Side-chain requirements of an antibody Fv directed at a sulfur carrier subunit

The target is the molybdopterin synthase sulfur carrier subunit from Corynebacterium: MTEPSTTTGHTAPTATRTATLTFFASAAEAAGQPRTDVVVHDGDTYRDVLRRSAEGNDRLARIVDGSAVFAAGELVRDLDRPATVDQIDVLPPFAGG

The starting antibody Fv, numbered sequentially along each chain, with H: and L: distinguishing its heavy and light chain residues from those of the target, is: VH: QVQLVQSGAEVKKPGSSVKVSCKASGYTSRYVAINWVRQAPGQGLEYLGIIAVYFGLTNYNEKFKGRVTITADKSTSTAYMELSSLRSEDTAVYYCARSSLFYEEIKRLGRVWGQGTMVTVSS VL: DVVMTQSPLSLPVTLGQPASISCRSSQSLVDLLGKNQLYWFQQRPGQSPRRLIYQASNRDSGVPDRFSGSGSGTDFTLKISRVEAEDVGVYYCMQGLRANKTFGQGTKLEIK

A model of the two together, with the target as the first chain:
Amino acid sequence: MTEPSTTTGHTAPTATRTATLTFFASAAEAAGQPRTDVVVHDGDTYRDVLRRSAEGNDRLARIVDGSAVFAAGELVRDLDRPATVDQIDVLPPFAGG
Amino acid sequence: QVQLVQSGAEVKKPGSSVKVSCKASGYTSRYVAINWVRQAPGQGLEYLGIIAVYFGLTNYNEKFKGRVTITADKSTSTAYMELSSLRSEDTAVYYCARSSLFYEEIKRLGRVWGQGTMVTVSS
Amino acid sequence: DVVMTQSPLSLPVTLGQPASISCRSSQSLVDLLGKNQLYWFQQRPGQSPRRLIYQASNRDSGVPDRFSGSGSGTDFTLKISRVEAEDVGVYYCMQGLRANKTFGQGTKLEIK
């Protein structure tokens, strides 16, 4: 049984970057601004990034949960995929309230 | 300044379809939506639906469900409204109107309207 | 659907005199954020509609201050303090609370 040492993969530092979230309509109002920058850690999903953006803001969290999410102009169908795109758009439904 | 320029007048027979275009000239952004509204001769305004141009998301007046299709080509900044199975009561001026997705969802019909497109349905 | 009812439907006014148009909705237009989703439009003869008032009482840019909107809930009013010749046309209220927007029947303002 030749299992490689786990130390080689574990020692890599966690990289961070910033994603820009743009909020539309009621999401922008709940956020208090149309755009915000969110720190993104290696391995973060789109869900993780969205939750971080709404930390401490229950209204925004509820609106985001009901919103369509776009990464670089393409709909994110599975929010549990890794967040690889730095531009994220959050669109509440047209009927929003 | 953004202007909305619509396609020209059309004369159609009952049962056919019509596709009206609405081109945004000047600068536009991904925050823009195009609404469609019609007005029969001597009558009031009737809402048809909306498209978020950049994102391709739509919503329709249920009265027209199955007959109206709203599309957009973001590369040309053009929205389209197609109405099928035309009837004489569909004779109207069809307007496009700009709205914003940027702040408050309450900006449903904006300040900028197209010039209108007369569609006449007669046998 | 939210039914919007305007009164009067025809409004002859002497130049320089005030005008008032009433709009009533079949249900409250106050949204979850406390804003009245009521809009006023002007359509001059031969022209496309033009938005005058948003959220019941806010004038759009470029709209003369002789126009004012008021009201809340289900009852709304558009006032013109002194009617000018350029004000001739049809005025519509619209609810923006629901996705399916609906308009009042229109009020035709004429100089008598």

All structures and outcomes described here are computational predictions, and none has been tested by experiment.

The first variant, H:Val32→Tyr/H:Leu57→Tyr, has stronger predicted binding than the starting design and becomes the template for further edits. In CDR-H2, H:Leu57 lies against Phe70, Leu91 and Phe94 of the target. Tyrosine keeps both phenylalanines and exchanges Leu91 for Ala68, and its ring plausibly suits this aromatic surface. Elsewhere, H:Leu101 picks up Leu91 and H:Arg111 engages Gly97, while the losses include a salt bridge from H:Arg30 to Asp89. Neither residue at H:32, in CDR-H1, makes a steady target contact, although an indirect contribution cannot be excluded.

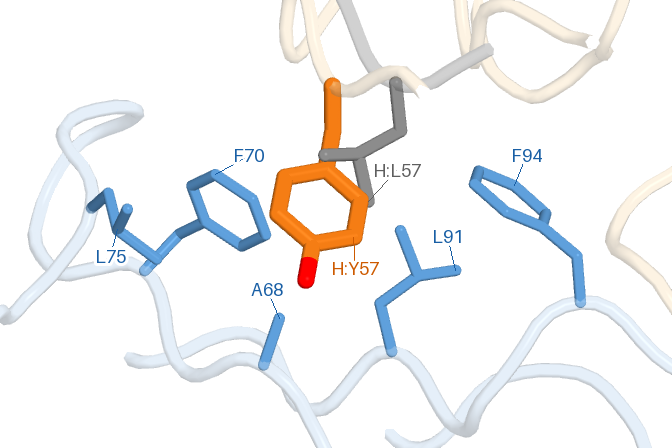
H:Leu57→Tyr, with the old side chain in gray, the new one in orange, and target residues Ala68, Phe70, Leu75, Leu91 and Phe94 in blue. Throughout, dashed lines are the polar contacts of just the one model drawn; only those that persist from model to model count as bonds in the text.

With H:Ile50→Tyr/L:Lys101→Tyr, predicted binding is weaker, and the template is kept. Tyrosine at H:50 in CDR-H2 still meets Phe94, as isoleucine does, while L:101 in CDR-L3 trades a hydrogen bond to the Phe94 backbone for contact with Ala95. The pose shifts, and H:Ala52, H:Tyr57 and H:Asn59 all lose Phe94. This suggests that the space around that residue cannot readily take both added rings.

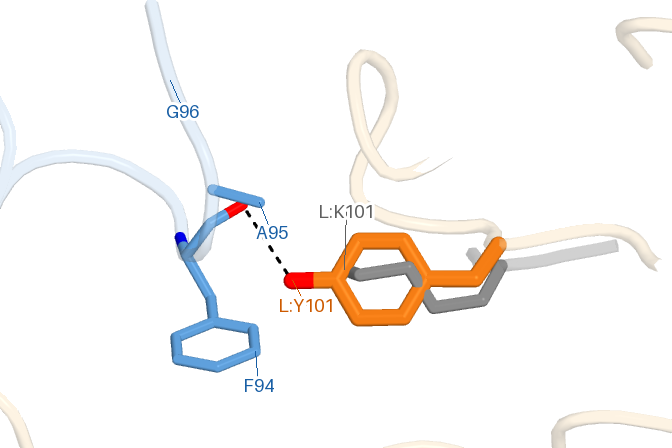
L:Lys101→Tyr beside target residues Phe94, Ala95 and Gly96.

The pair H:Tyr31→Asp/L:Lys35→Asn makes predicted binding much weaker. In the template, H:Tyr31 of CDR-H1 rests on Phe24, and L:Lys35 of CDR-L1 forms a salt bridge with the helical Glu29. The variant cannot be placed reliably on the target. Losing either an aromatic contact or a complementary charge could be costly, and the two effects cannot be separated here.

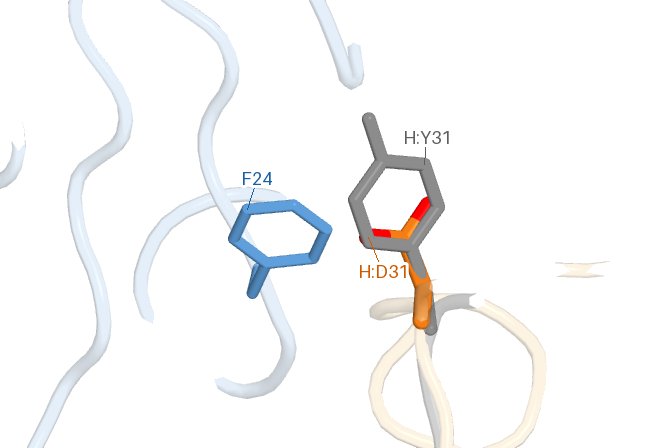
H:Tyr31→Asp, superimposed on the template's pose, with target residue Phe24.

H:Tyr54→Phe also gives much weaker predicted binding. The edit removes only a hydroxyl group from a CDR-H2 residue that has no persistent contact with the target, yet the complex no longer has a well-defined arrangement. The contacts do not explain this result.

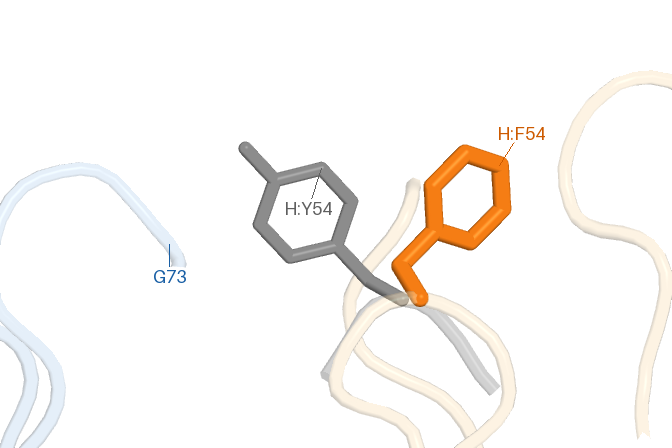
H:Tyr54→Phe, shown with target residue Gly73.

At the neighbouring position, H:Phe55→Asp weakens predicted binding greatly. The template's phenylalanine lies across Phe24, Phe70 and Asp89, all on target strands, whereas the variant has no dependable pose. Aspartate probably fits poorly because it withdraws a ring from two aromatic partners and brings a negative charge close to Asp89.

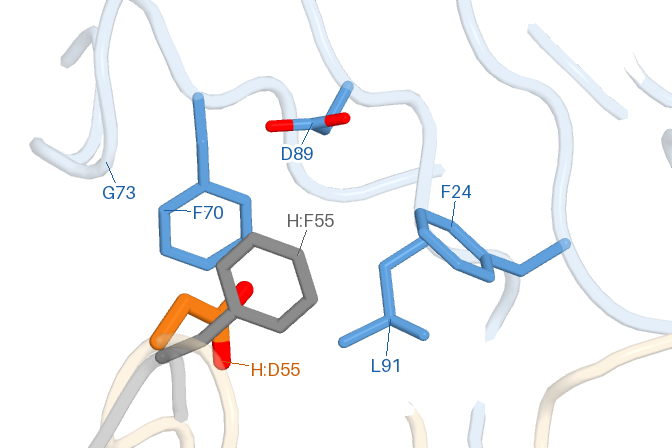
H:Phe55→Asp, overlaid on the template's pose, with target residues Phe24, Phe70, Gly73, Asp89 and Leu91.

Predicted binding is much weaker for H:Ile50→Leu/H:Phe55→Lys as well. The first edit reshapes an aliphatic side chain that touches Phe94, and the second replaces the ring next to Phe24 and Phe70. Lysine could in principle pair with Asp89, but no credible complex emerges. A complementary charge may be a poor substitute for aromatic packing, although the leucine could share responsibility.

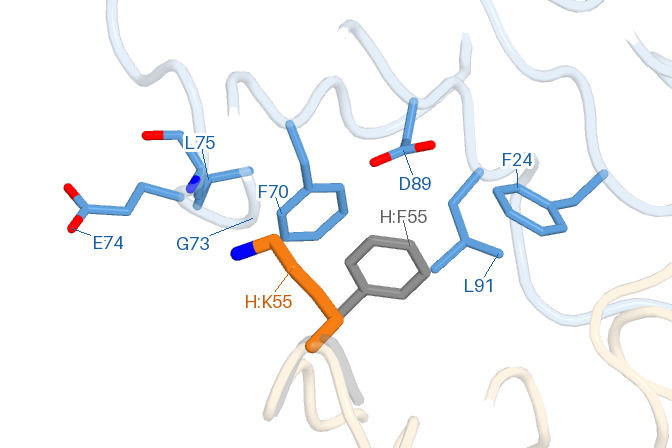
H:Phe55→Lys, placed in the template's pose, among target residues including Phe24, Phe70, Glu74, Asp89 and Leu91.

The variant H:Tyr57→Asn/L:Tyr39→Phe is predicted to bind much more weakly than the template. Its position on the target is uncertain, so any explanation rests on the old contacts. Asparagine is probably too small and polar to cover Ala68, Phe70 and Phe94 as H:Tyr57 does. In CDR-L1, L:Tyr39 lies against Gly96 and Gly97 and hydrogen bonds to the Gly97 backbone, a bond that phenylalanine cannot make.

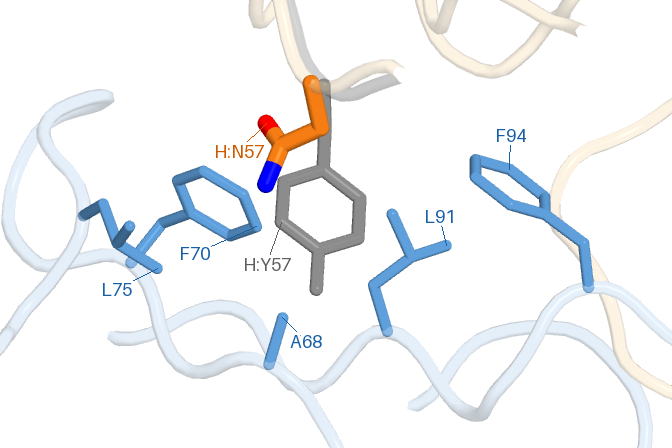
H:Tyr57→Asn, superimposed on the template's pose, with target residues Ala68, Phe70, Leu75, Leu91 and Phe94.

H:Tyr31→Trp/H:Tyr57→Glu likewise leaves predicted binding far weaker, with no settled binding mode. Tryptophan keeps an aromatic side chain at the position facing Phe24 but needs more room. Glutamate puts a charge where H:Tyr57 covers the nonpolar Ala68, Phe70 and Phe94. The latter is the more evident chemical mismatch, though neither edit is tested alone.

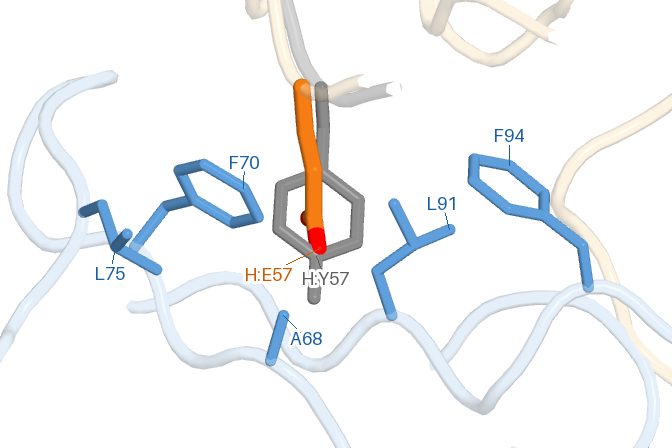
H:Tyr57→Glu, overlaid on the template's pose, with target residues Ala68, Phe70, Leu75, Leu91 and Phe94.

In CDR-L3, the single edit L:Ala99→Tyr makes predicted binding much weaker. The alanine touches Phe94, and the two residues share a main-chain hydrogen bond. Such a close approach presumably leaves little space for a tyrosine ring, which would account for the variant's lack of a reliable pose.

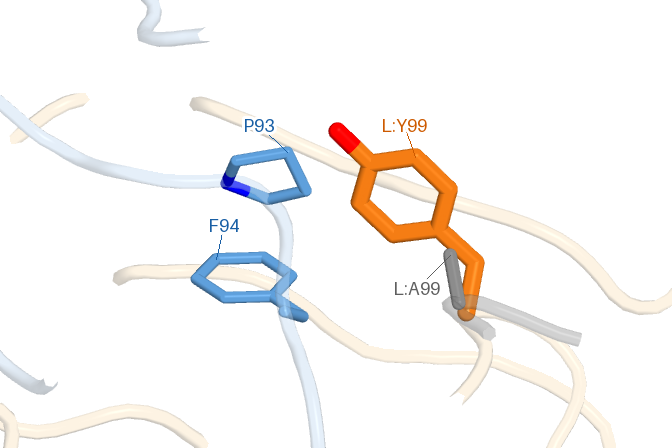
L:Ala99→Tyr beside target residues Pro93 and Phe94.

When H:Tyr57→Phe is made alone, predicted binding is again much weaker. Phenylalanine retains the ring that meets Ala68, Phe70 and Phe94, yet the Fv can no longer be positioned with confidence. The hydroxyl therefore appears to matter, although it has no identified hydrogen bond to the target and the contacts do not show its role.

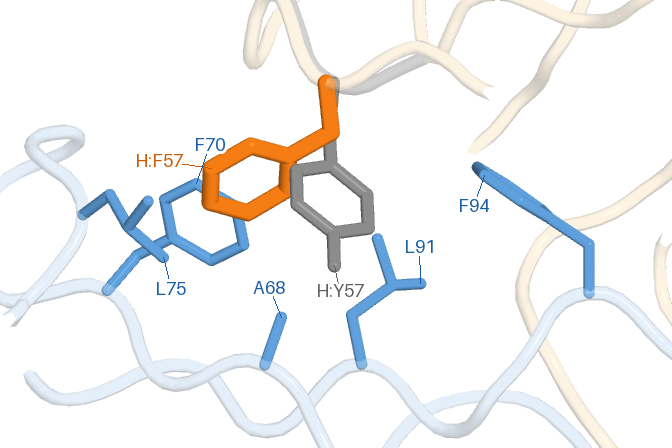
H:Tyr57→Phe, placed in the template's pose, with target residues Ala68, Phe70, Leu75, Leu91 and Phe94.

For H:Leu101→Trp/L:Tyr39→Ser, predicted binding is far weaker. H:Leu101 in CDR-H3 sits against Phe24 and Leu91 while its main chain hydrogen bonds to that of Ala25. Tryptophan may be too bulky for this site, and serine removes the ring that supports Gly96 and Gly97. The modelled complex is too uncertain to distinguish these possibilities.

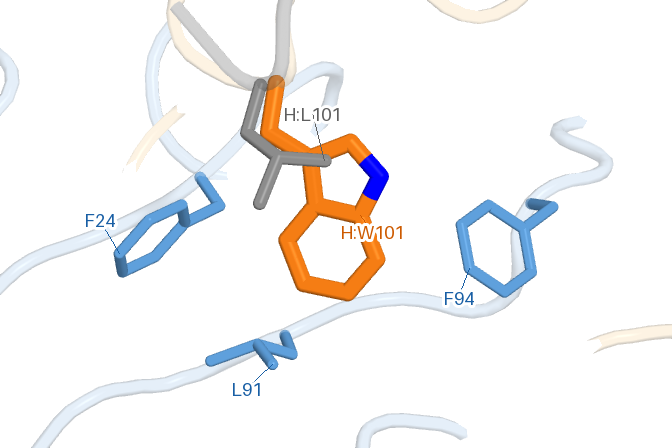
H:Leu101→Trp with target residues Phe24, Leu91 and Phe94.

H:Leu101→Tyr/L:Gly96→Gln greatly weakens predicted binding too, and leaves the pose unresolved. Both original residues make main-chain hydrogen bonds with the target, H:Leu101 to Ala25 and L:Gly96, in CDR-L3, to the target's own Gly96. A larger side chain at either position could hold the backbones apart, and glutamine also restricts the conformations open to glycine.

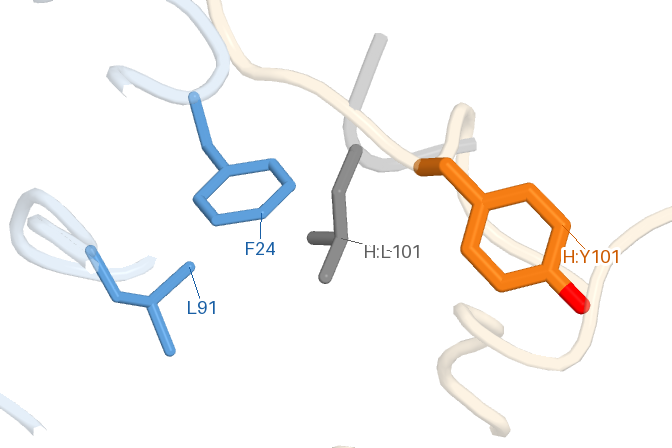
H:Leu101→Tyr, superimposed on the template's pose, with target residues Phe24 and Leu91.

With H:Phe55→Tyr/H:Arg111→Glu, predicted binding is stronger, and both edits enter the template. H:Tyr55 preserves the contacts with Phe24, Phe70 and Asp89, reaches Gly73 and adds a hydrogen bond to Asp89. It thus offers the carboxylate a polar partner while keeping the ring. In CDR-H3, H:Glu111 only grazes Gly97, where arginine provides both packing and a hydrogen bond to the backbone. L:Tyr39 also loses its hydrogen bond to Gly97, while L:Met94 comes into contact with that residue. The new bond to Asp89 is a plausible source of the gain, but the edits are not tested separately.

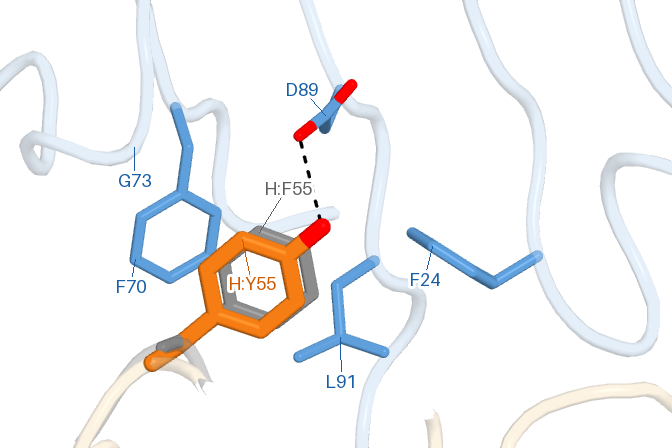
H:Phe55→Tyr with target residues Phe24, Phe70, Gly73, Asp89 and Leu91.

Against this new template, L:Tyr39→Leu shows much weaker predicted binding. Tyrosine lies along Gly96 and Gly97, whereas leucine makes no lasting target contact. L:Leu97 gains a main-chain hydrogen bond to Gly96, but L:Ala99 loses its bond to Phe94, L:Met94 leaves Gly97 and L:Leu33 leaves Ile63. A broad, flat ring seems better suited than a branched side chain to supporting the two terminal glycines, which offer only backbone.

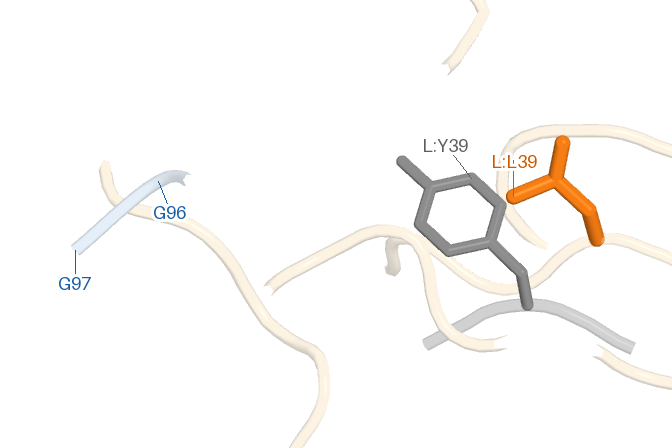
L:Tyr39→Leu with target residues Gly96 and Gly97.

The combination H:Tyr55→Trp/H:Leu101→Ile is predicted to bind far more weakly. Tryptophan keeps Phe24, Phe70 and the hydrogen bond to Asp89, exchanging Gly73 for Leu91. Isoleucine retains the main-chain bond to Ala25 but no longer rests on Phe24 or Leu91. The pose moves, separating L:Met94 from Gly97 and L:Lys101 from Ala95. Isoleucine's branching near the backbone may spoil the fit, or the larger indole may displace the Fv.

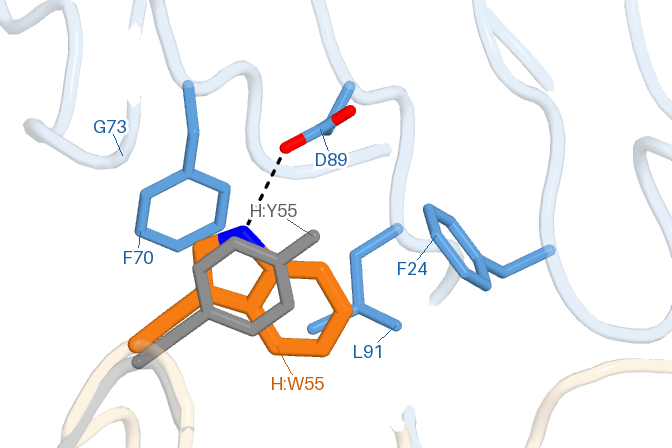
H:Tyr55→Trp with target residues Phe24, Phe70, Gly73, Asp89 and Leu91.

Two adjacent CDR-H2 edits, H:Tyr57→Phe/H:Thr58→Val, make predicted binding much weaker. Phenylalanine keeps Ala68, Phe70 and Phe94 but lacks the contact with Leu75 that tyrosine makes in this template. Threonine and valine at H:58 both merely brush Phe94. These small differences hardly explain so large an effect, but the result agrees with that of H:Tyr57→Phe alone.

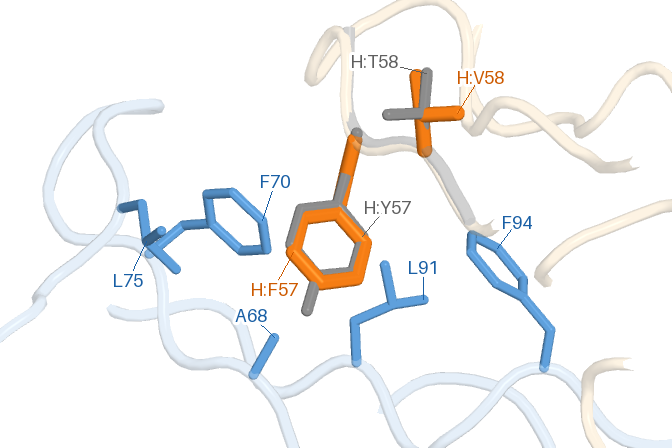
H:Tyr57→Phe/H:Thr58→Val with target residues Ala68, Phe70, Leu75, Leu91 and Phe94.

After H:Glu111→Asp/L:Leu33→His, predicted binding is far weaker. L:Leu33 in CDR-L1 nestles among the helical residues Ser26, Glu29, Arg59 and Ile63, whereas histidine keeps only a marginal contact with Glu29. The shorter acid at H:111 gives up an already faint contact with Gly97. As the pose changes, H:Phe102 gains Pro34, but H:Ala52 loses Phe94, H:Leu101 loses Leu91 and L:Tyr39 loses Gly96. A poor fit of the polar imidazole against the helices is a reasonable explanation, although the aspartate may contribute.

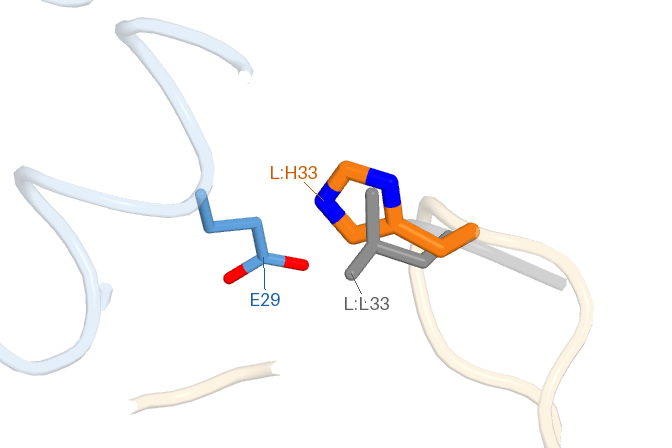
L:Leu33→His with target residue Glu29, the template being superimposed on the variant's pose.

L:Leu97→Val gives stronger predicted binding and is carried into the template. Leucine at this CDR-L3 position scarcely reaches Ala95, and valine has no steady target contact. The contact gained lies elsewhere, between H:Tyr103 of CDR-H3 and Ala28. The benefit is probably indirect, and the contacts do not reveal how it arises.

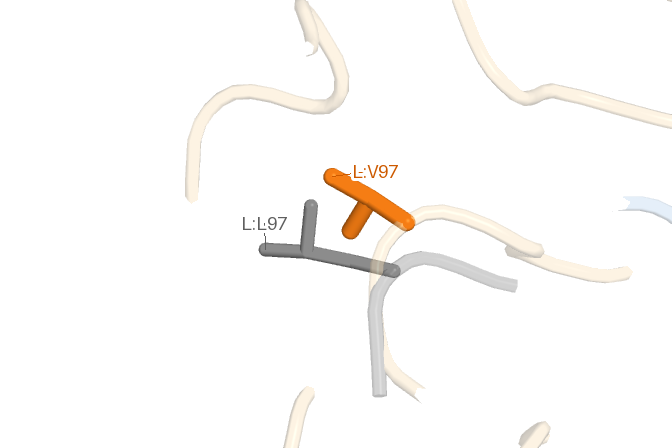
L:Leu97→Val, with no target residue near enough to be drawn.

The best design of the series carries H:Val32→Tyr/H:Phe55→Tyr/H:Leu57→Tyr/H:Arg111→Glu/L:Leu97→Val, and its predicted binding is much stronger than that of the starting Fv. Its interface is modelled with confidence, and its sequence is: VH: QVQLVQSGAEVKKPGSSVKVSCKASGYTSRYYAINWVRQAPGQGLEYLGIIAVYYGYTNYNEKFKGRVTITADKSTSTAYMELSSLRSEDTAVYYCARSSLFYEEIKRLGEVWGQGTMVTVSS VL: DVVMTQSPLSLPVTLGQPASISCRSSQSLVDLLGKNQLYWFQQRPGQSPRRLIYQASNRDSGVPDRFSGSGSGTDFTLKISRVEAEDVGVYYCMQGVRANKTFGQGTKLEIK

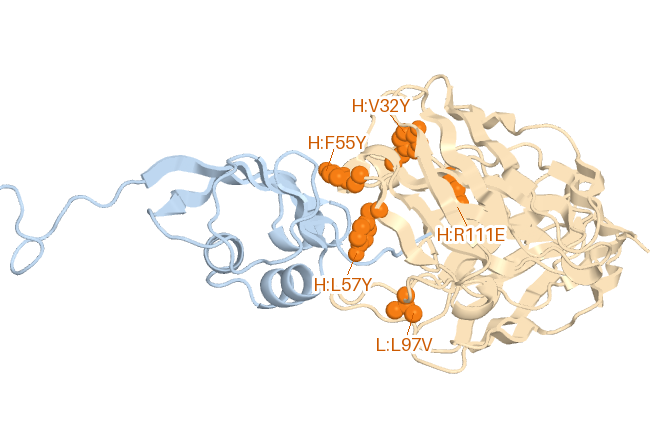
The whole final complex, with the target in pale blue, the binder in pale orange and the side chains that differ from the start as orange spheres.

Taken together, the predictions favor a binder that covers the target's aromatic strand surface with closely fitted side chains. Tyrosine is preferred at H:55, where it combines packing against Phe24 and Phe70 with a hydrogen bond to Asp89, and at H:57, where it spans Ala68, Phe70 and Phe94. H:Tyr31 adds to the cover of Phe24, as does H:Leu101, which also meets Leu91 and pairs with the Ala25 backbone. Along the target's C-terminal tail, the favored arrangement has H:Ile50, H:Ala52 and H:Asn59 around Phe94, the small L:Gly96 and L:Ala99 making main-chain hydrogen bonds, and the ring of L:Tyr39 against the terminal glycines. At the helices, it retains the aliphatic L:Leu32 and L:Leu33 and the positive charge of L:Lys35 opposite Glu29.

The predictions most clearly disfavor aspartate at H:55, a bulky ring at L:99, leucine at L:39 and removal of the hydroxyl from H:Tyr54 or H:Tyr57, since each is tested alone. Paired edits argue less directly against lysine at H:55, small polar or acidic residues at H:31 and H:57, aromatic or β-branched residues at H:101, and histidine at L:33. The preferences for H:Tyr54 and L:Val97 show that positions without a steady target contact can also influence predicted binding.